# Nanobody changes against a putative acetyltransferase from Hyphomicrobiales

Target sequence: MREADVPALAAMRRDDELQAQLLTVADALDDNAMAAWIERRTGEPGGAFQVVADARSEAFLGFVQVSHVHRRNRVGQGGLALASHARGQGFGHEAMALLLDYAARRLGLTKLMAEIRADNAASLRVHHAAGYRTVGLMTGHFHGRDGVHDVALLERHLGDMAS

Starting nanobody, numbered sequentially along its chain: QWQLVESGGGLVQAGGSLRLSCTASGFTLSSYNMGWYRQTAGNEREWVAFINRGGRTKYADSVEGRFTISRDNAKNTVYLQMNSLKPEDTAVYYCAAFPGGVVLRGFAHYWGQGTPVTVSS

The two are predicted to dock like this:
Amino acid sequence: MREADVPALAAMRRDDELQAQLLTVADALDDNAMAAWIERRTGEPGGAFQVVADARSEAFLGFVQVSHVHRRNRVGQGGLALASHARGQGFGHEAMALLLDYAARRLGLTKLMAEIRADNAASLRVHHAAGYRTVGLMTGHFHGRDGVHDVALLERHLGDMAS
Amino acid sequence: QWQLVESGGGLVQAGGSLRLSCTASGFTLSSYNMGWYRQTAGNEREWVAFINRGGRTKYADSVEGRFTISRDNAKNTVYLQMNSLKPEDTAVYYCAAFPGGVVLRGFAHYWGQGTPVTVSS
Repeated sequence: MREADVPALAAMRRDDELQAQLLTVADALDDNAMAAWIERRTGEPGGAFQVVADARSEAFLGFVQVSHVHRRNRVGQGGLALASHARGQGFGHEAMALLLDYAARRLGLTKLMAEIRADNAASLRVHHAAGYRTVGLMTGHFHGRDGVHDVALLERHLGDMAS
Repeated sequence: QWQLVESGGGLVQAGGSLRLSCTASGFTLSSYNMGWYRQTAGNEREWVAFINRGGRTKYADSVEGRFTISRDNAKNTVYLQMNSLKPEDTAVYYCAAFPGGVVLRGFAHYWGQGTPVTVSS
């Protein structure tokens, strides 16, 4: 992450619709809250937070995250978010491939989990195309500003990334 | 270990040529698109050349006609042949591997450590 990425990351955190798709609500939106949020995301022990950038232009496109890493079991929770200008262009599929490779090769994980709003068809398609399997539906799992939402639980075994 | 290692940089006179190499270990280059980038002190990294898995190439306007990117998947290596070098080409040159049009900015093993090139006038 570069210092120049901070305004774009802050804009994503201030995007209430995006945050609701990521199963969260940002309660404070001032500059101190943005800096604190970035520090928490980049400082998670055993995890990762990586900016997704255009390979040619290096323009900011979004981020990937691995959180809730269990070191002995080698399992973590994967996250992917694109800035609004980067959506609908196939970058989600590409960023997902990078996340899986990073988790397997850099973090040594054998499996990623994902939690996705059941009504987020676009995210579900990206995850299924990347080899995730839906393993359950967690009813009433996310309490957003507009109501309660079901969340699909997905897993991706990373054994095929080791070659 | 997943690594990209650049080599072939050095000092060269204007009008001269250099060939940079980037060799992968720990993964197979044939599954990736490859690029060359360069950086001068105090500036952001600049894209130079790109080659996809199928061998199709693209170049920055500033180097087109002078630089050639190529790959040898059997040697797990990508090359940058730099001809008609100018002082403006002076930079640290990096290679990168990516599955498509995106990279992870903080993921060191998708990027090499760089090889310096100095073109004297």

Every structure and outcome here is a model's prediction, untested by experiment.

## The CDR3 loop

What does L104F do to the starting nanobody, the first working design? The mutant ranks about the same and is not kept. Binder Leu104 sits in a mostly hydrophobic pocket lined by target Gln50, Val52, Val64, Leu98 and Tyr102. Phenylalanine is also hydrophobic, but its placement is uncertain.

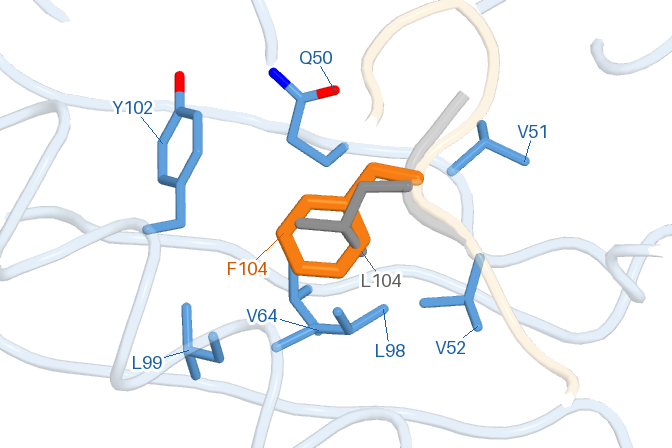
L104F, with the old side chain gray, the new one orange, and target residues including Val52, Leu98 and Tyr102 blue. In every panel, a dashed line is a polar contact in that particular model; the text follows the consensus of the predictions, so the two can differ.

How do V102E, R105Y and H109T fare together? They rank worse, with no reliable binding geometry. In the working design, binder Val102 lies against target Val52, Leu61, Phe91, Glu94 and Leu98, while binder Arg105 forms salt bridges with target Asp5 and Glu58. Adding an acid beside Glu94 and removing the bridging charge could both be costly.

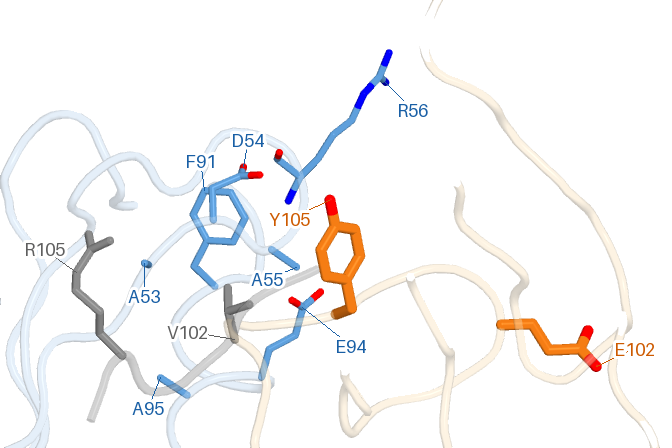
R105Y and V102E laid onto the earlier design's pose, with target Ala55, Phe91 and Glu94.

What about R105E, H109E and Y110F? This mutant scores below the working design. Its contacts are unresolved, but target Asp5 and Glu58 may repel binder Glu105. Phenylalanine also lacks the hydroxyl of binder Tyr110, a residue that hydrogen-bonds to target Asp101.

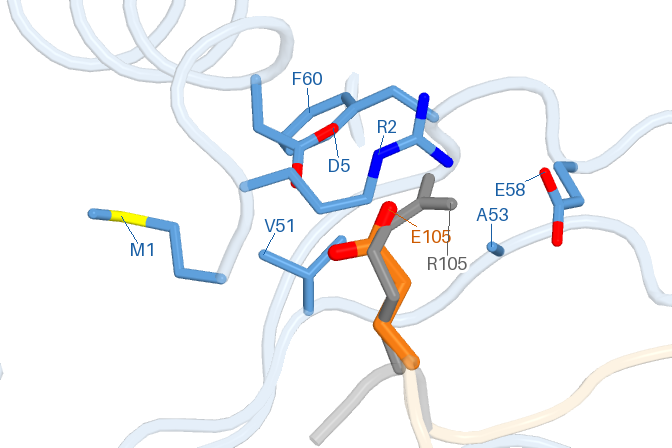
R105E with target Arg2, Asp5 and Glu58.

Where does the combination of V102R, R105N and G106T rank? It ranks worse, and cannot be placed with confidence. It puts a long, charged side chain at binder Val102's largely nonpolar site and removes the charge at position 105, and either might be responsible.

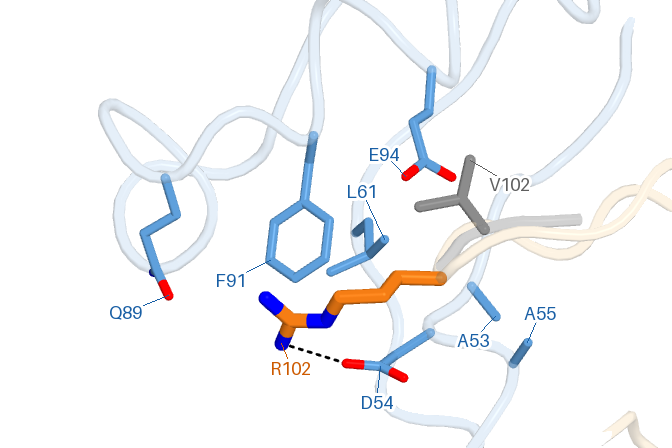
V102R with target Leu61, Phe91 and Glu94.

What happens with G106L alone? The change is expected to hurt. Binder Gly106 only grazes target Gln50, and the leucine's position is uncertain. The loop may lack room for it, or may benefit from glycine's backbone freedom.

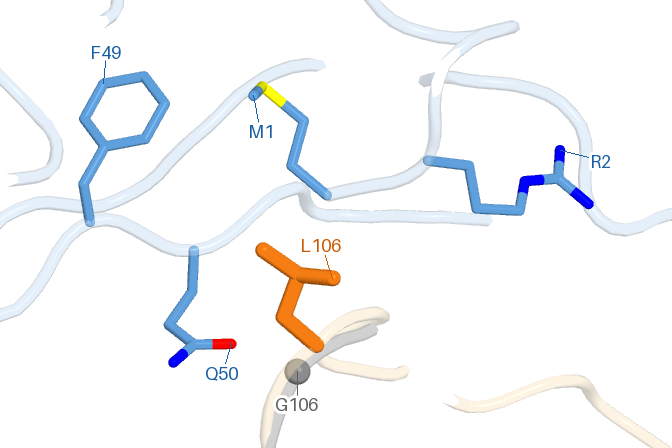
G106L with target Met1, Arg2 and Gln50.

How does a mutant with F98L, R105S and G106F compare? It scores below the working design. Binder Phe98 loses the ring that rests on target Ala55, position 105 loses its charge, and position 106 gains bulk. Without a dependable structure, the cause stays open.

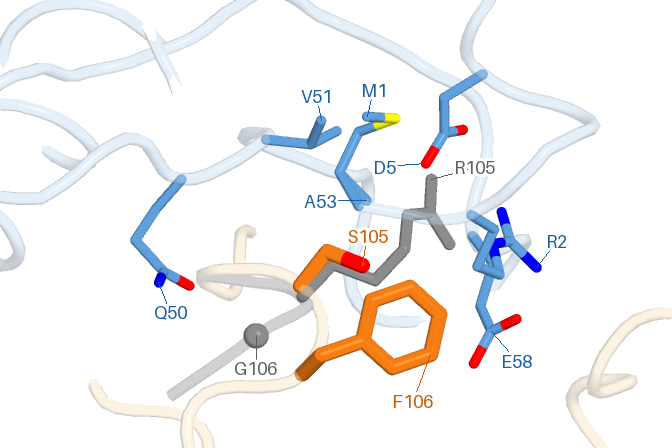
R105S and G106F with target Asp5, Gln50 and Glu58.

## CDR1 and CDR3

What follows from Y32A in CDR1, with R105N and F107I? The mutant ranks worse, and its fit is unclear. Binder Tyr32 has no steady target contact, whereas Phe107 leans on target Tyr102 and Arg106. Losing that ring or the salt bridges of binder Arg105 offers the more direct explanation, though neither is isolated.

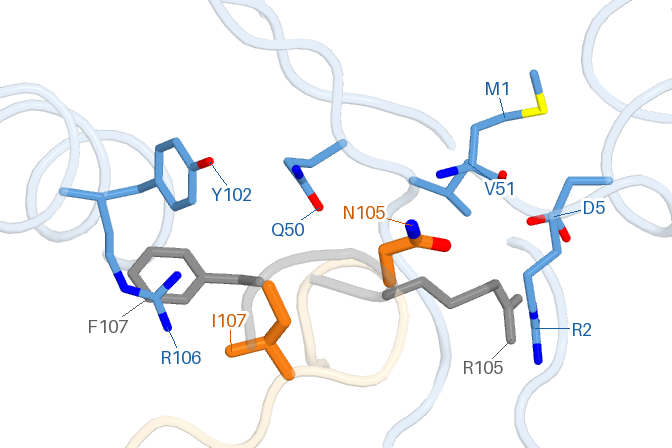
R105N and F107I with target Asp5, Tyr102 and Arg106.

And F98H, G100F and G106L? Together they are expected to hurt, and yield no trustworthy arrangement. Binder Gly100 only brushes target Ala55 and Glu94, and a ring there might crowd the loop. Since G106L ranks worse alone, however, it could account for the result.

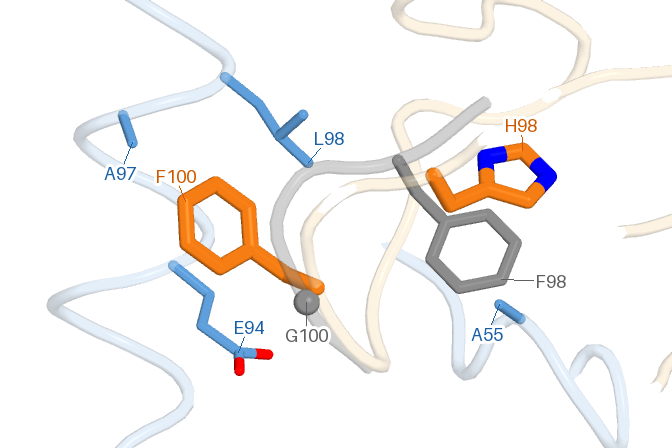
G100F and F98H with target Ala55, Glu94 and Leu98.

What is the effect of V102K, F107I and H109D? The mutant scores about level and is not carried forward. Lysine at binder position 102 could in principle pair with target Glu94, but no reliable contacts are available to explain the tie.

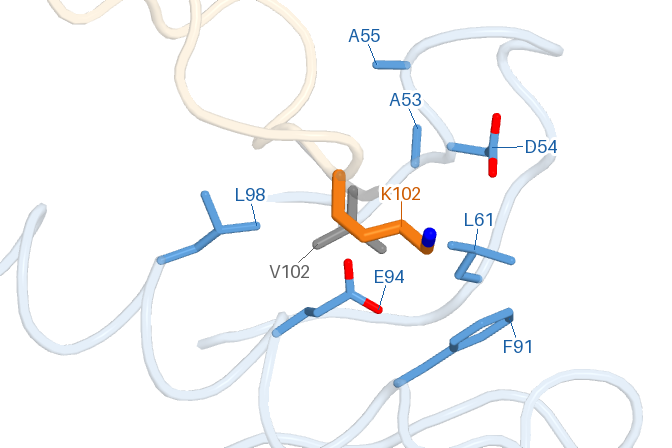
V102K with target Leu61, Phe91 and Glu94.

How do G101D, V103R and H109Y perform? They rank about the same, so the working design stays. Binder Arg103 keeps the backbone hydrogen bond to target Ala53 and trades packing against Ala53 and Ala55 for a salt bridge with Glu58. Binder Tyr109 gains a hydrogen bond to target Asp101. Binder Asp101 preserves glycine's backbone bonds but brings a negative charge near target Glu94, possibly offsetting the gains.

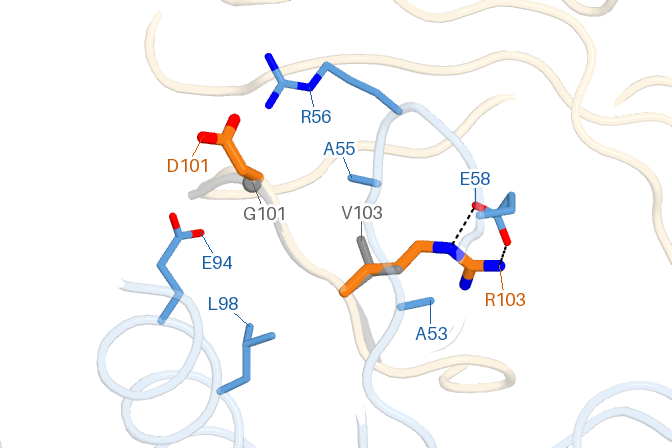
V103R and G101D with target Ala53, Glu58 and Glu94.

What do R105I, F107G and H109D bring? The mutant ranks worse. Its orientation is uncertain, but isoleucine cannot form salt bridges with target Asp5 and Glu58, and glycine has no side chain to lay against target Tyr102 and Arg106. Both losses plausibly matter.

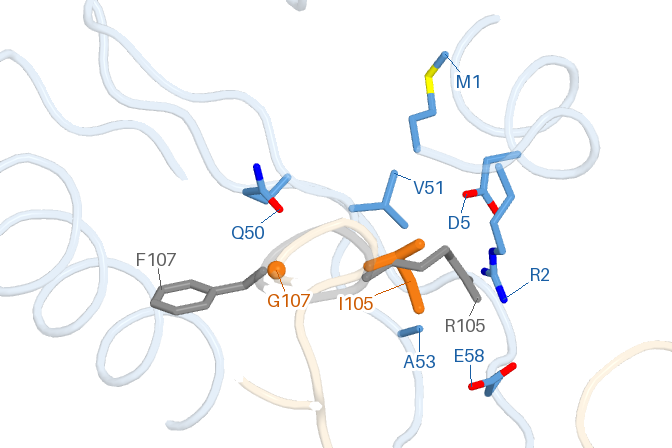
R105I and F107G with target Arg2, Asp5 and Glu58.

Where do F98Y, R105V and G106D land? They score level with the working design and are set aside. Binder Tyr98 still rests on target Ala55. Binder Val105 loses the salt bridges but keeps the backbone bond to target Val51 and removes a like charge beside target Arg2. Binder Asp106 adds hydrogen bonds to target Met1 and Gln50, which may compensate. Arginine at 105 and glycine at 106 are thus replaceable in at least one setting.

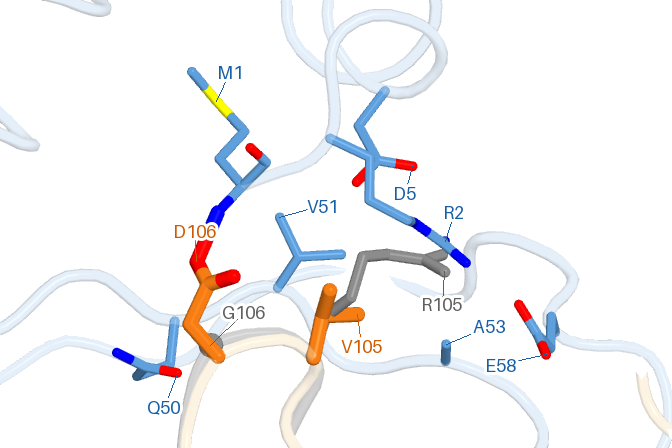
R105V and G106D with target Met1, Arg2, Gln50 and Val51.

What about L104F with F107Y and A108G? This mutant ranks far better and becomes the working design. Binder Phe104 keeps leucine's pocket contacts and also reaches target Leu99. Binder Tyr107 stays against target Tyr102 and Arg106, adding contact with Leu98 and a hydrogen bond to Asp101. Nearby, binder Val102 exchanges target Leu61 for Ala95 and loses its backbone bond to Glu94.

Binder position 108 has no steady contact before or after, though glycine might let the loop settle differently. Since L104F alone scores level, the gain appears to need one or both of its companions.

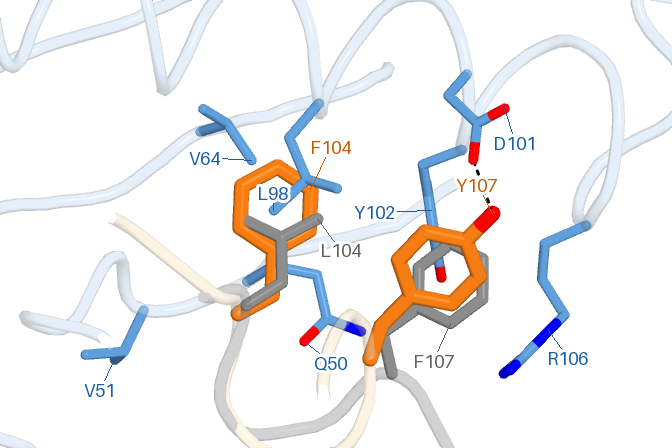
L104F and F107Y with target Val64, Leu98, Asp101 and Tyr102.

## CDR2 and CDR3

How does the new working design take F50Y, F104L and G106I? The mutant scores below it. In CDR2, binder Tyr50 loses phenylalanine's contact with target Arg56. Binder Leu104 no longer reaches target Leu99, and although Ile106 meets target Gln50, binder Tyr107 slips off target Leu98. A less well-filled pocket may contribute, as may bulk at 106.

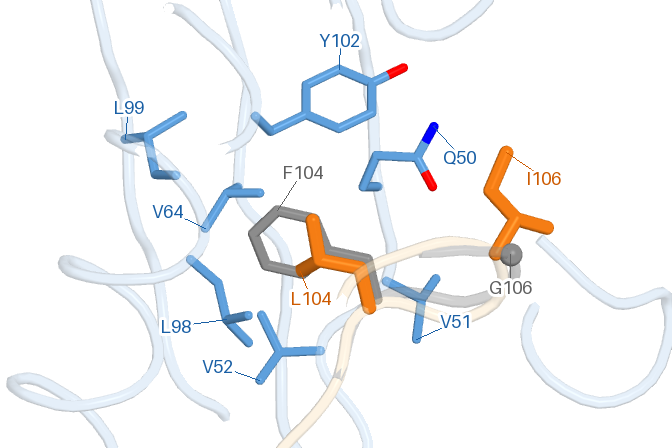
F104L and G106I with target Gln50, Leu98 and Leu99.

What comes of F50E, K58A and F98Y? The mutant ranks better and is the new working design. Binder Glu50 replaces packing against target Arg56 with a salt bridge, while K58A removes a positive charge near that same arginine. Binder Tyr98 keeps the contact with target Ala55. Better charge matching is the likely reason, though no change is tested alone.

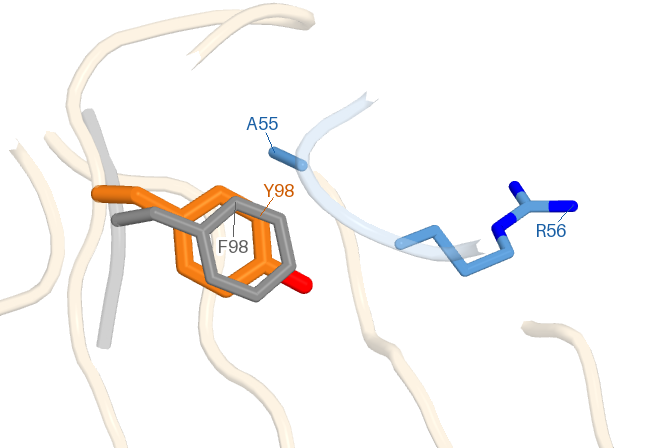
F98Y with target Ala55 and Arg56.

What does G101K do on its own? It is expected to help, and is carried forward. Binder Lys101 retains glycine's backbone hydrogen bonds to target Ala55 and Glu94, and now lies against Phe91 and Glu94. Binder Tyr37 also gains packing with target Arg56. The lysine forms no modelled salt bridge, so the benefit may come from the surface its long side chain covers.

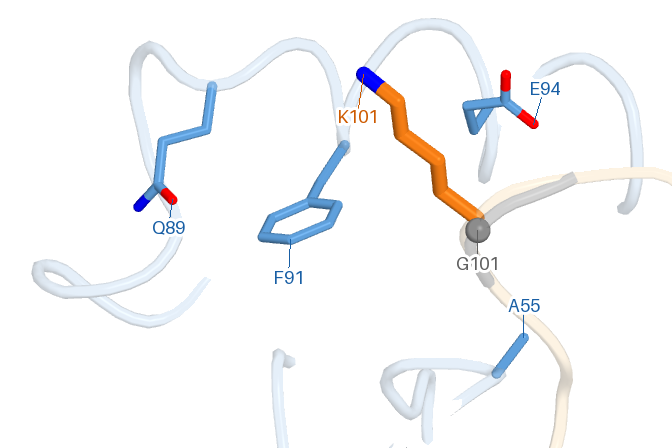
G101K with target Ala55, Phe91 and Glu94.

How do Y98V, V102M and R105L compare? They rank worse and are dropped. Binder Val98 still touches target Ala55, and Met102 adds contact with target Leu61 and a backbone bond to Glu94. Binder Leu105 keeps the backbone bond to target Val51 but loses the salt bridge to Asp5 and the hydrogen bond to Glu58's backbone. Binder Tyr37 also loses its hold on target Arg56. These losses may outweigh the added contacts.

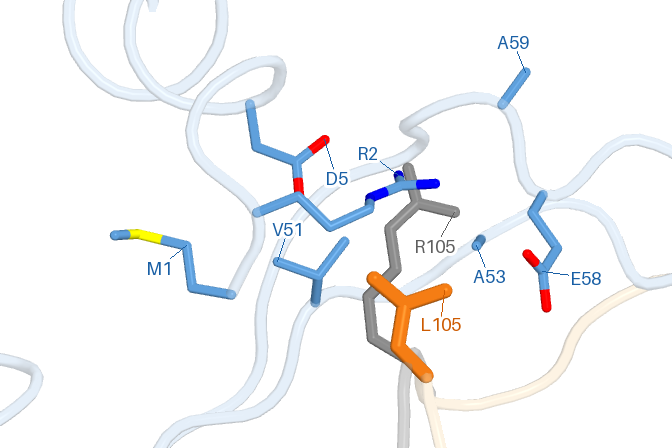
R105L with target Arg2, Asp5, Val51 and Glu58.

## The whole interface

The best design carries F50E, K58A, F98Y, G101K, L104F, F107Y and A108G. It ranks far better than the start, and its predicted interface is moderately confident.

Final sequence: QWQLVESGGGLVQAGGSLRLSCTASGFTLSSYNMGWYRQTAGNEREWVAEINRGGRTAYADSVEGRFTISRDNAKNTVYLQMNSLKPEDTAVYYCAAYPGKVVFRGYGHYWGQGTPVTVSS

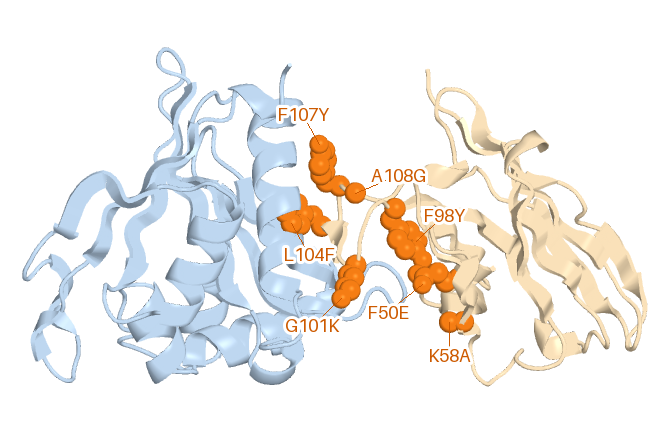
The final complex, with the target pale blue, the binder pale orange and the changed side chains as orange spheres.

What does this target want from a binder? The predictions favor a CDR3 whose backbone at positions 101, 103 and 105 hydrogen-bonds to target Ala55, Ala53 and Val51. Along it, they favor lysine at 101 against target Phe91 and Glu94, and retain compact valines at 102 and 103 and arginine at 105 near target Asp5. Phenylalanine at 104 in the hydrophobic pocket, tyrosine at 107 bonding to target Asp101, and glycine at 108 are favored as a set. Around target Arg56, they favor an acid at binder position 50 and a small neutral residue at 58, tested together with tyrosine at 98.

The predictions disfavor bulky hydrophobic residues at binder position 106. They also suggest caution in replacing binder Arg105: all but one of the mutants that do so rank worse, although each carries other changes.